Biochemist: What surface does this 85-residue minibinder cover on its target, the RNA polymerase sigma-70 factor from Bacteroidaceae? The target sequence may be just one domain.

Target: MFKTSELEELFKENYDALCMFSMHYVEGFEAAEDIVMDSFSKLYEKVSAGEKIVSPKLYLYQMTKNASIDYVRKKLNLSPIVWRVPSGCLKPRWMS

Starting binder: MKSKEEEYQEILMEIVIEAVDKGFPAARKGDPEEFKESLEEIKKEAAEKLKKVAPEIPDDEIQEHVDDDMDDVGGSVELKMKLLS

Backbone model:
Amino acid sequence: MFKTSELEELFKENYDALCMFSMHYVEGFEAAEDIVMDSFSKLYEKVSAGEKIVSPKLYLYQMTKNASIDYVRKKLNLSPIVWRVPSGCLKPRWMS
Amino acid sequence: MKSKEEEYQEILMEIVIEAVDKGFPAARKGDPEEFKESLEEIKKEAAEKLKKVAPEIPDDEIQEHVDDDMDDVGGSVELKMKLLS
């Protein structure tokens, strides 16, 4: 089980890489930073709530990729795709 | 307990992570040949792992999935090189 202090250190070590990875999908460093910070906050809350996360680094990359793709699709007004996060099934918004 | 599909997708993401971890230091050094050699080895090992998880998937389809993953990394490393210039 990961402690939150270990998770924070993992995040600091991988922050630049996660941002650069997000920037493959999104334009603008600020948007990438927001996505990465939000993904970390969500994972931090899960770990703080006692959820067992086997590979936090893997989880961060998966969350960052999914959030980056969702950001781009919302910006282009495309239909949302099914996200592979456990509770991340989004309703389509193509009818607006 | 993970399904085979979940294990397959996790392996694909794990090779992205490994390639990023190796690629960003190589980009900082400006040694593209070292990075290229590392990528080819990562791809080979990934294809072997994926075949063990899902032997029913044809080898050329597995290779396509691995190559698509590496396109994600290639874009990230290229961006890192531009930011360093």
């Amino acid at each position: 089980m990961f402690k939150t202090s270990e998770l924070e250190e993992l995040f600091k070590e991988n922050y630049d890489a996660l941002c650069m990875f997000s920037m493959h999908y999104v334009e603008g460093f600020e948007a990438a930073e927001d996505i990465v910070m939000d993904s970390f906050s969500k994972l931090y809350e899960k770990v703080s709530a006692g959820e067992k996360i086997v590979s936090p680094k893997l989880y961060l990359y998966q969350m960052t990729k999914n959030a980056s793709i969702d950001y781009v699709r919302k910006k282009l007004n495309l239909s949302p795709i099914v996200w592979r996060v456990p509770s991340g099934c989004l309703k389509p918004r193509w009818m607006s | 307990m993970k399904s085979k599909e979940e294990e397959y997708q996790e392996i694909l993401m794990e090779i992205v992570i490994e390639a990023v971890d190796k690629g960003f230091p190589a980009a900082r050094k400006g040694d593209p040949e070292e990075f290229k050699e590392s990528l080819e080895e990562i791809k080979k090992e990934a294809a072997e792992k994926l075949k063990k998880v899902a032997p029913e998937i044809p080898d050329d389809e597995i290779q396509e999935h691995v190559d698509d993953d590496m396109d994600d990394v290639g874009g990230s490393v290229e961006l890192k090189m531009k930011l360093l210039s």

Structural biologist: A helical surface. Binder helix 1 lies against target A17, M20, F21 and the stretch from K57 to K65, while helix 3 meets target M20, M23 and H24. All structures and outcomes here are model predictions, so experiments might show something different.

Biochemist: What does E10D do to binding?

Structural biologist: Predicted binding is unaltered. In helix 1, the shorter aspartate still touches target L58 and adds a hydrogen bond to Q62 as the pose shifts, without evident benefit. The starting design remains the parent sequence, the best so far.

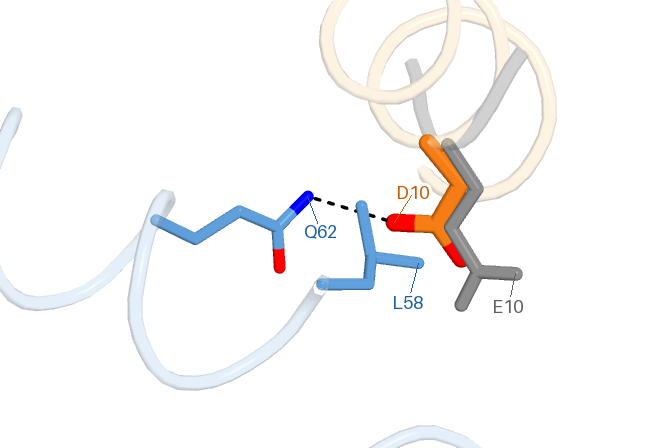
Binder E10D beside target L58 and Q62, with the old side chain gray, the new one orange and target residues blue. The close-ups each come from a single predicted structure, whose polar contacts are dashed; the text goes by what most predictions agree on, which may be fewer bonds.

Biochemist: Would I42L+V77A be a step backward?

Structural biologist: Yes, predicted binding worsens, with no reliable pose. Neither I42 in helix 2 nor V77 in helix 3 consistently touches the target in the parent, so the cause may lie in the binder's own packing.

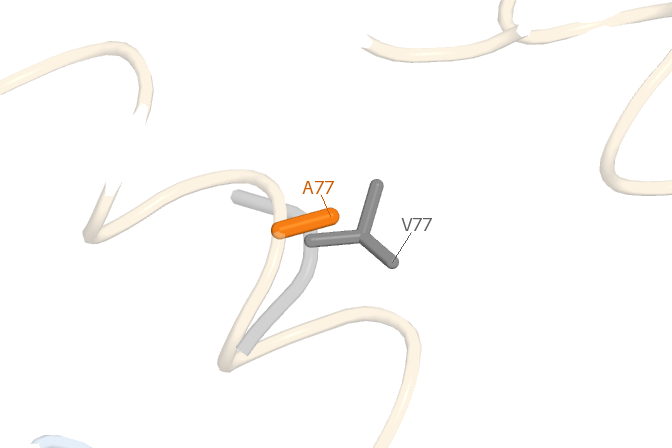
V77A overlaid on the parent's pose, with no target residue near enough to draw.

Biochemist: Would M13F+E14Q+L83Q outcompete the parent sequence?

Structural biologist: No, it is predicted to lose, and its placement is uncertain. In the parent's helix 1, M13 nestles among target L58, Y61, Q62 and K65, while E14 grazes L58. L83 in helix 3 covers target M20. A rigid ring at 13 or a polar group at 83 could spoil that packing.

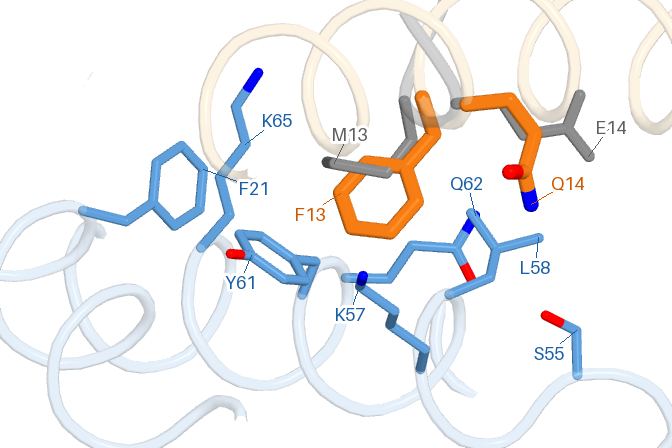
M13F+E14Q overlaid on the parent's pose, near target F21, L58, Y61, Q62 and K65.

Biochemist: Which way does binding move with E10Q+E14Q+D71E?

Structural biologist: It stays flat in the prediction. Binder residue 10 still rests on target L58, 14 still grazes it, and 71, in helix 3, still brushes target H24. The two charges removed seem dispensable.

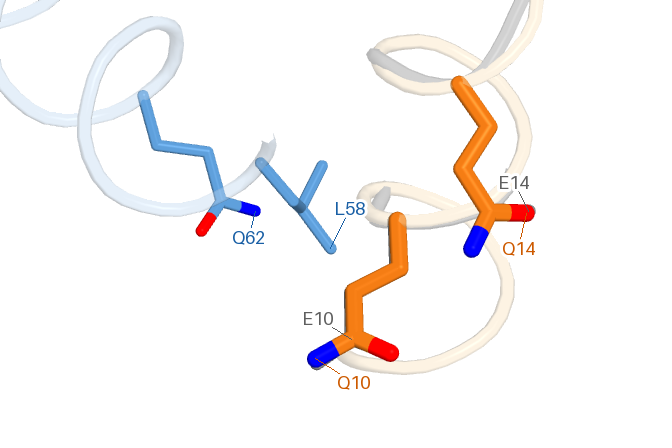
E10Q+E14Q near target L58 and Q62, with the old binder overlaid on the new pose.

Biochemist: Does F24L+L83F retain, exceed or fall short of the parent's binding?

Structural biologist: It far exceeds it in the prediction and becomes the parent sequence. In helix 1, L24 keeps the old ring's contacts with target A17 and M20 and adds D16. F83 leaves target M20 for M23 and F29, suitable nonpolar partners. The pose shifts, settling binder V20 against target M20, F21 and Y61. Neither substitution can be credited alone.

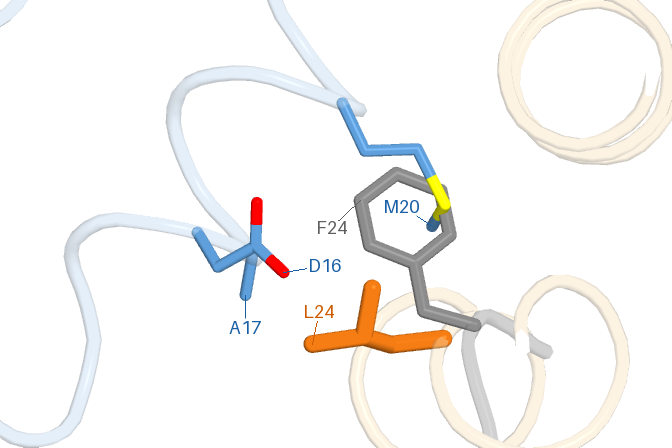
F24L beside target D16, A17 and M20, with the old binder overlaid on the new pose.

Biochemist: What is the consequence of V20Y+L24F?

Structural biologist: Reduced binding is predicted. In helix 1, Y20 keeps target A17 and F21 but loses M20 and Y61, while F24 keeps leucine's partners. The pose moves, breaking binder R28's salt bridge to target D16. The two rings may crowd this patch.

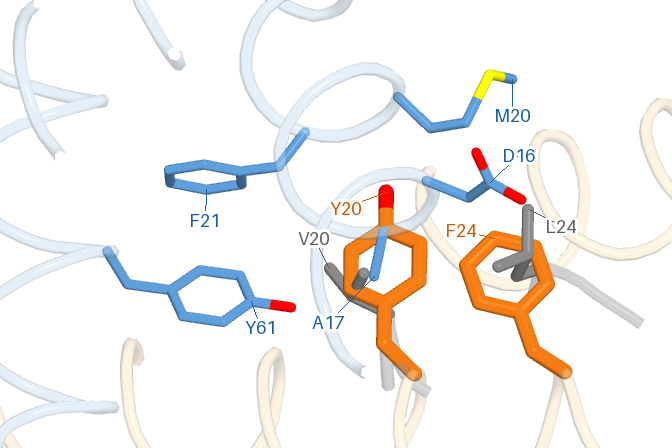
V20Y+L24F against target D16, A17, M20, F21 and Y61.

Biochemist: Is D68W+S76T a setback?

Structural biologist: Yes, a large predicted one, with no dependable pose. Both sit in helix 3. D68 has no stable target contact, but S76 touches target M20 and hydrogen bonds to its backbone. Threonine's extra methyl may not fit there, though the bulky tryptophan could also be responsible.

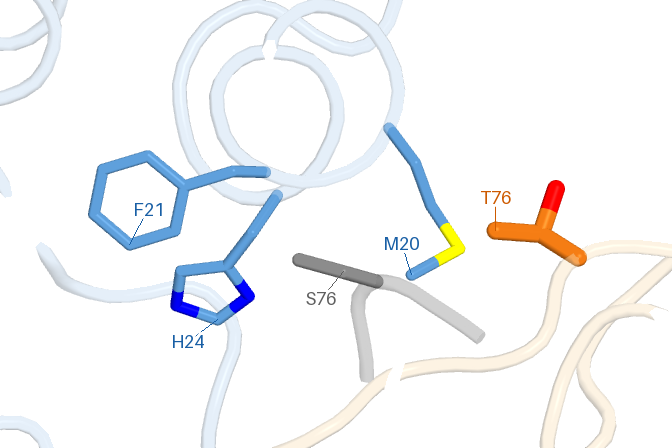
S76T overlaid on the parent's pose, near target M20, F21 and H24.

Biochemist: Would K80Y beat the parent sequence?

Structural biologist: Yes, by a wide predicted margin, and it is carried forward. This helix 3 lysine touches target M20 and forms a salt bridge with D16. Tyrosine gives up the bridge but lies against M20, M23 and F29. Covering that greasy patch with a ring is apparently worth more than the charge pair.

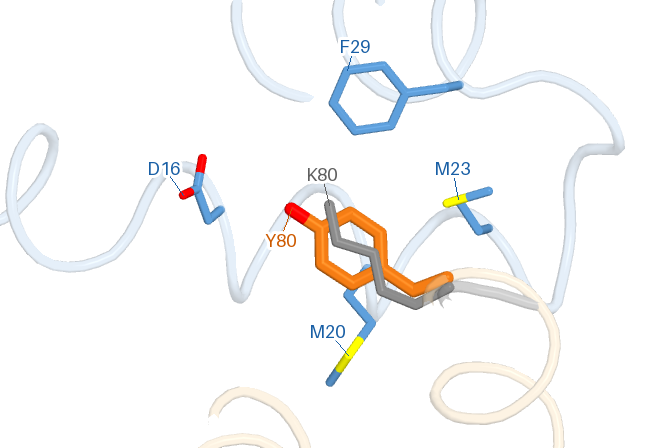
K80Y among target D16, M20, M23 and F29.

Biochemist: Where does Q9M take binding?

Structural biologist: Nowhere, according to the model. Q9 in helix 1 has no persistent partner. Methionine reaches target M95, near the chain's end, which may be too mobile to offer much. The parent stays.

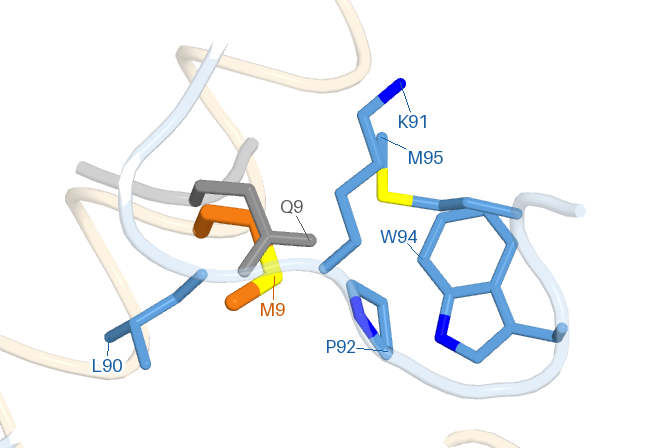
Q9M near target residues L90, K91, P92, W94 and M95.

Biochemist: How does E5L+M13I measure up to the parent?

Structural biologist: Its predicted binding falls short. Both are in helix 1, where position 5 has no lasting target contact either way. I13 keeps target L58 and Q62 but loses F21, Y61 and K65, so the branched side chain probably lacks methionine's reach. New polar contacts from helix 3 do not make up the difference.

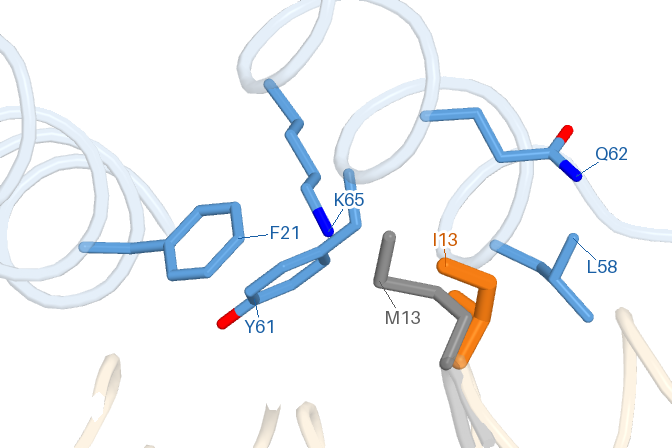
M13I beside target F21, L58, Y61, Q62 and K65.

Biochemist: Summarise the effect of M13K+G23A.

Structural biologist: Predicted binding is greatly reduced, and no pose is trustworthy. Lysine would put a charge into methionine's largely nonpolar site, near target K65. That is the likelier cause, although G23, also in helix 1 and just brushing target M20, changes too.

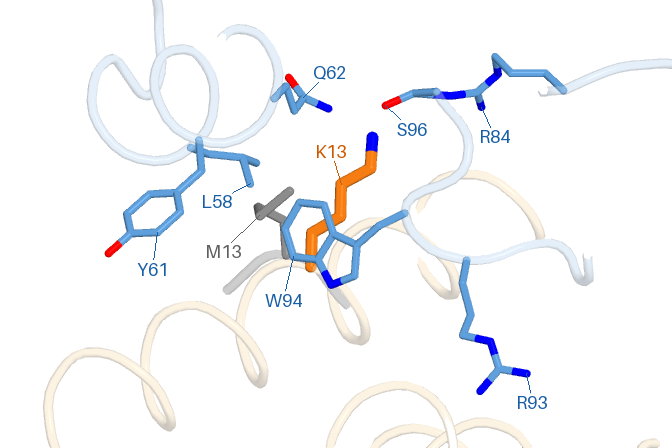
M13K with nearby target residues, including L58, Y61 and Q62.

Biochemist: Would D21P set the binder back?

Structural biologist: Yes, predicted binding worsens sharply. The salt bridge to target K57 disappears, and proline only skims A17 and Y61. Proline also lacks the backbone NH that helix 1 needs, so lost charge and helix strain may both contribute.

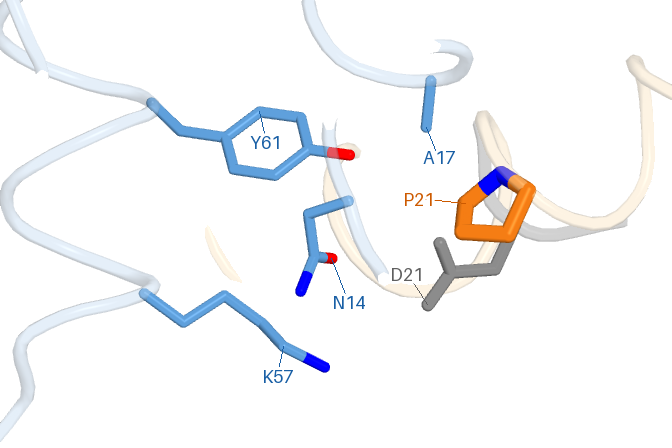
D21P near target N14, A17, K57 and Y61.

Biochemist: Would E10D+D72A+G75H win against the parent?

Structural biologist: Yes, it is predicted to, and it becomes the parent sequence. D10 again hydrogen bonds to target Q62. In helix 3, A72 gives up aspartate's hydrogen bonds to target H24 but touches both H24 and L90. H75 packs and hydrogen bonds with H24, where glycine had no regular contact. Binder L12, M13 and V16 now meet the target loop at C89 or L90. A small nonpolar residue at 72 may make room for that loop, but no variant isolates it.

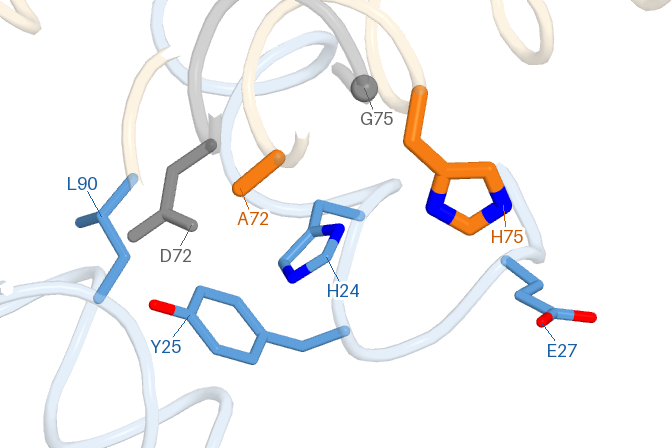
D72A+G75H near target H24, Y25, E27 and L90.

Biochemist: In which direction does Y80F move binding?

Structural biologist: Neither; the prediction is flat. Phenylalanine covers the same target M20, M23 and F29, suggesting that the ring matters and the hydroxyl does not. The parent keeps tyrosine.

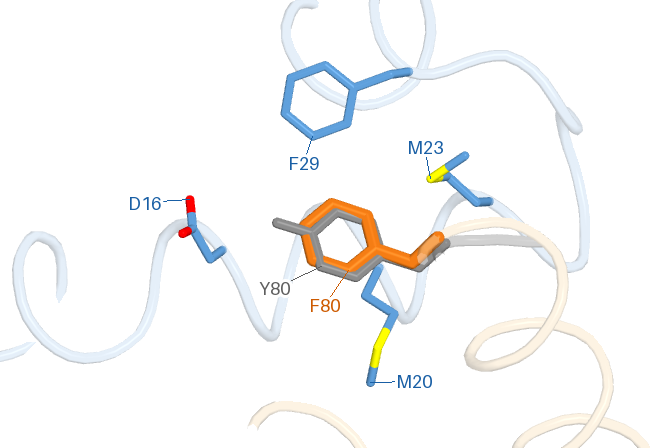
Y80F among target D16, M20, M23 and F29.

Biochemist: Does H75T match, surpass or trail the parent?

Structural biologist: It matches it in predicted binding. Threonine loses the hydrogen bond to target H24 and hardly reaches that residue. Histidine stays, but its bond probably does not explain the earlier gain.

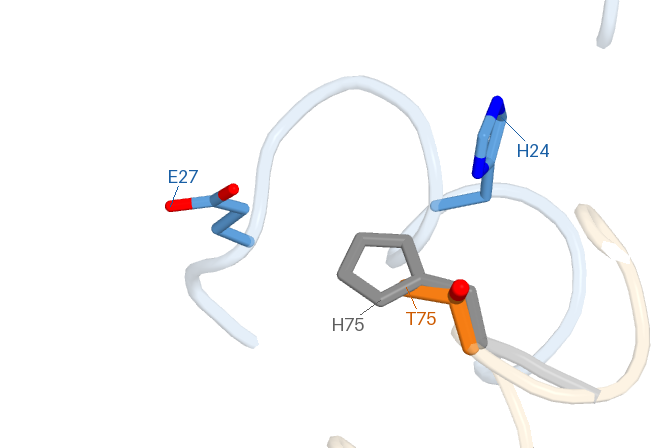
H75T near target H24 and E27.

Biochemist: What does Q9S+R28H mean for binding?

Structural biologist: No real change is predicted. With the target loop alongside helix 1, Q9 now hydrogen bonds to the S87 backbone and touches C89, whereas serine merely grazes Q62. H28, in the same helix, loses arginine's salt bridge to target D16. These polar links seem expendable, though the parent is kept.

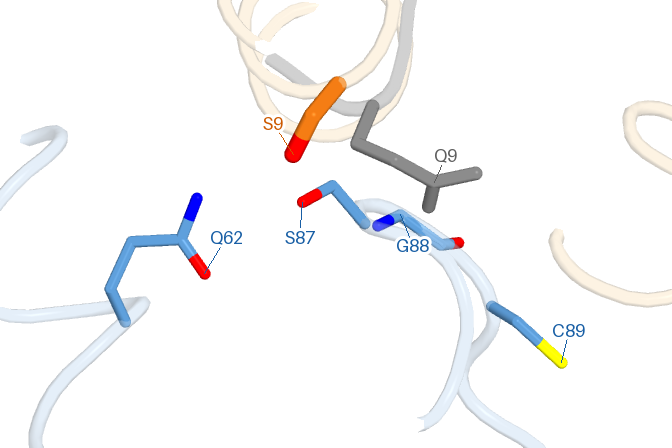
Q9S near target Q62, S87, G88 and C89.

Biochemist: Would A27K+D68Q+A72P lose ground?

Structural biologist: Yes, a great deal in the prediction. K27 in helix 1 and Q68 in helix 3 lose faint contacts with target M20 and K91, respectively. P72 keeps target H24 but loses L90, and the pose shifts. Proline may distort helix 3, though the substitutions cannot be separated.

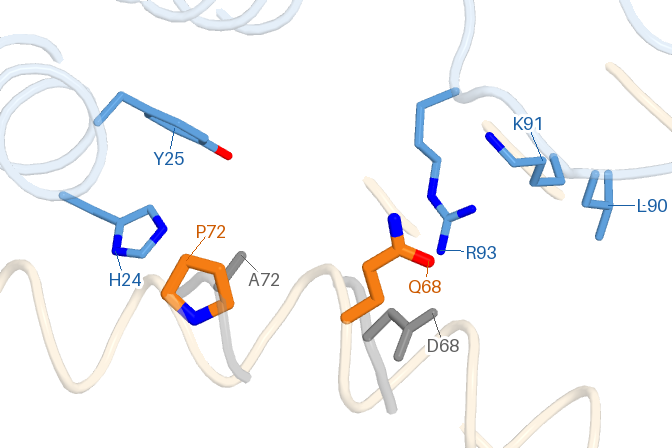
D68Q+A72P near target H24, Y25, L90, K91 and R93.

Biochemist: Could L24P+A27I outcompete the parent?

Structural biologist: No, it is expected to lose heavily. P24 still touches target D16, A17 and M20, and I27 loses only a faint touch on M20, so local contacts explain little. Binder S76 loses hydrogen bonds to the backbone of target F21 and H24, perhaps because proline bends helix 1 and disturbs the bundle.

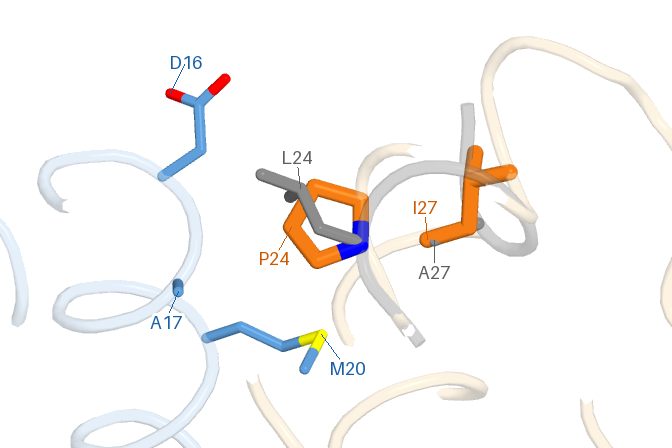
L24P+A27I near target D16, A17 and M20.

Biochemist: Which way does binding go with I17W+D69I+H75K?

Structural biologist: Steeply downward in the prediction, with no convincing pose. I17 in helix 1 fits against target K57, L58 and Y61, where tryptophan may be too large. D69 in helix 3 hydrogen bonds to the backbone of target C89 and L90, which isoleucine's side chain cannot do. H75's contact with target H24 already looks optional, although lysine could bring its own penalty.

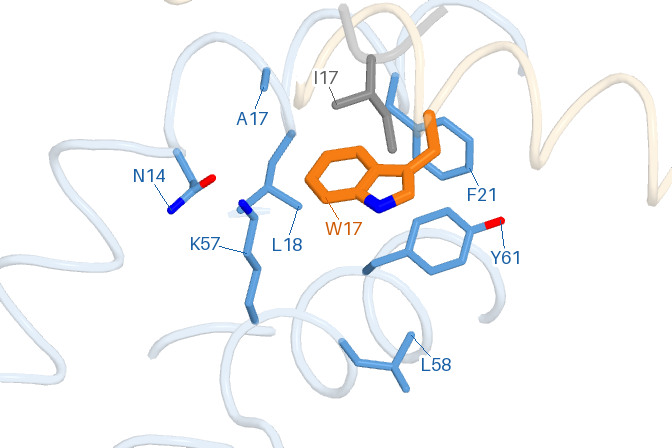
I17W overlaid on the parent's pose, near target A17, F21, K57, L58 and Y61.

Biochemist: Which design comes out best overall?

Structural biologist: The one carrying E10D+F24L+D72A+G75H+K80Y+L83F. It is predicted to bind far better than the start, with a confidently modelled interface.

Final binder: MKSKEEEYQDILMEIVIEAVDKGLPAARKGDPEEFKESLEEIKKEAAEKLKKVAPEIPDDEIQEHVDDDMDAVGHSVELYMKFLS

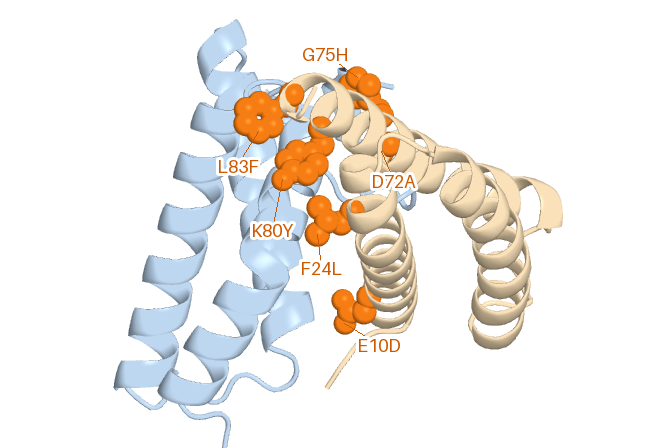
The final complex, with the target pale blue, the binder pale orange and side chains that differ from the start as orange spheres.

Biochemist: So what does this target want from a binder?

Structural biologist: The predictions favor nonpolar coverage from both helices. On helix 1, that means flexible M13 and moderately sized I17, V20 and L24 along target A17, M20, F21, L58 and Y61, with D21 facing target K57. On helix 3, they favor an aromatic ring at 80 over target M20, M23 and F29, the clearest isolated gain, with F83 beside it. The best model also has small S76 against the target backbone, and A72 and D69 meeting the loop around target L90, though these change only alongside other substitutions.

Polar contacts from binder positions 9, 10, 28 and 75 appear negotiable. The predictions argue against prolines within the helices and, more tentatively, against replacing M13 or putting bulky rings at 17 and 20.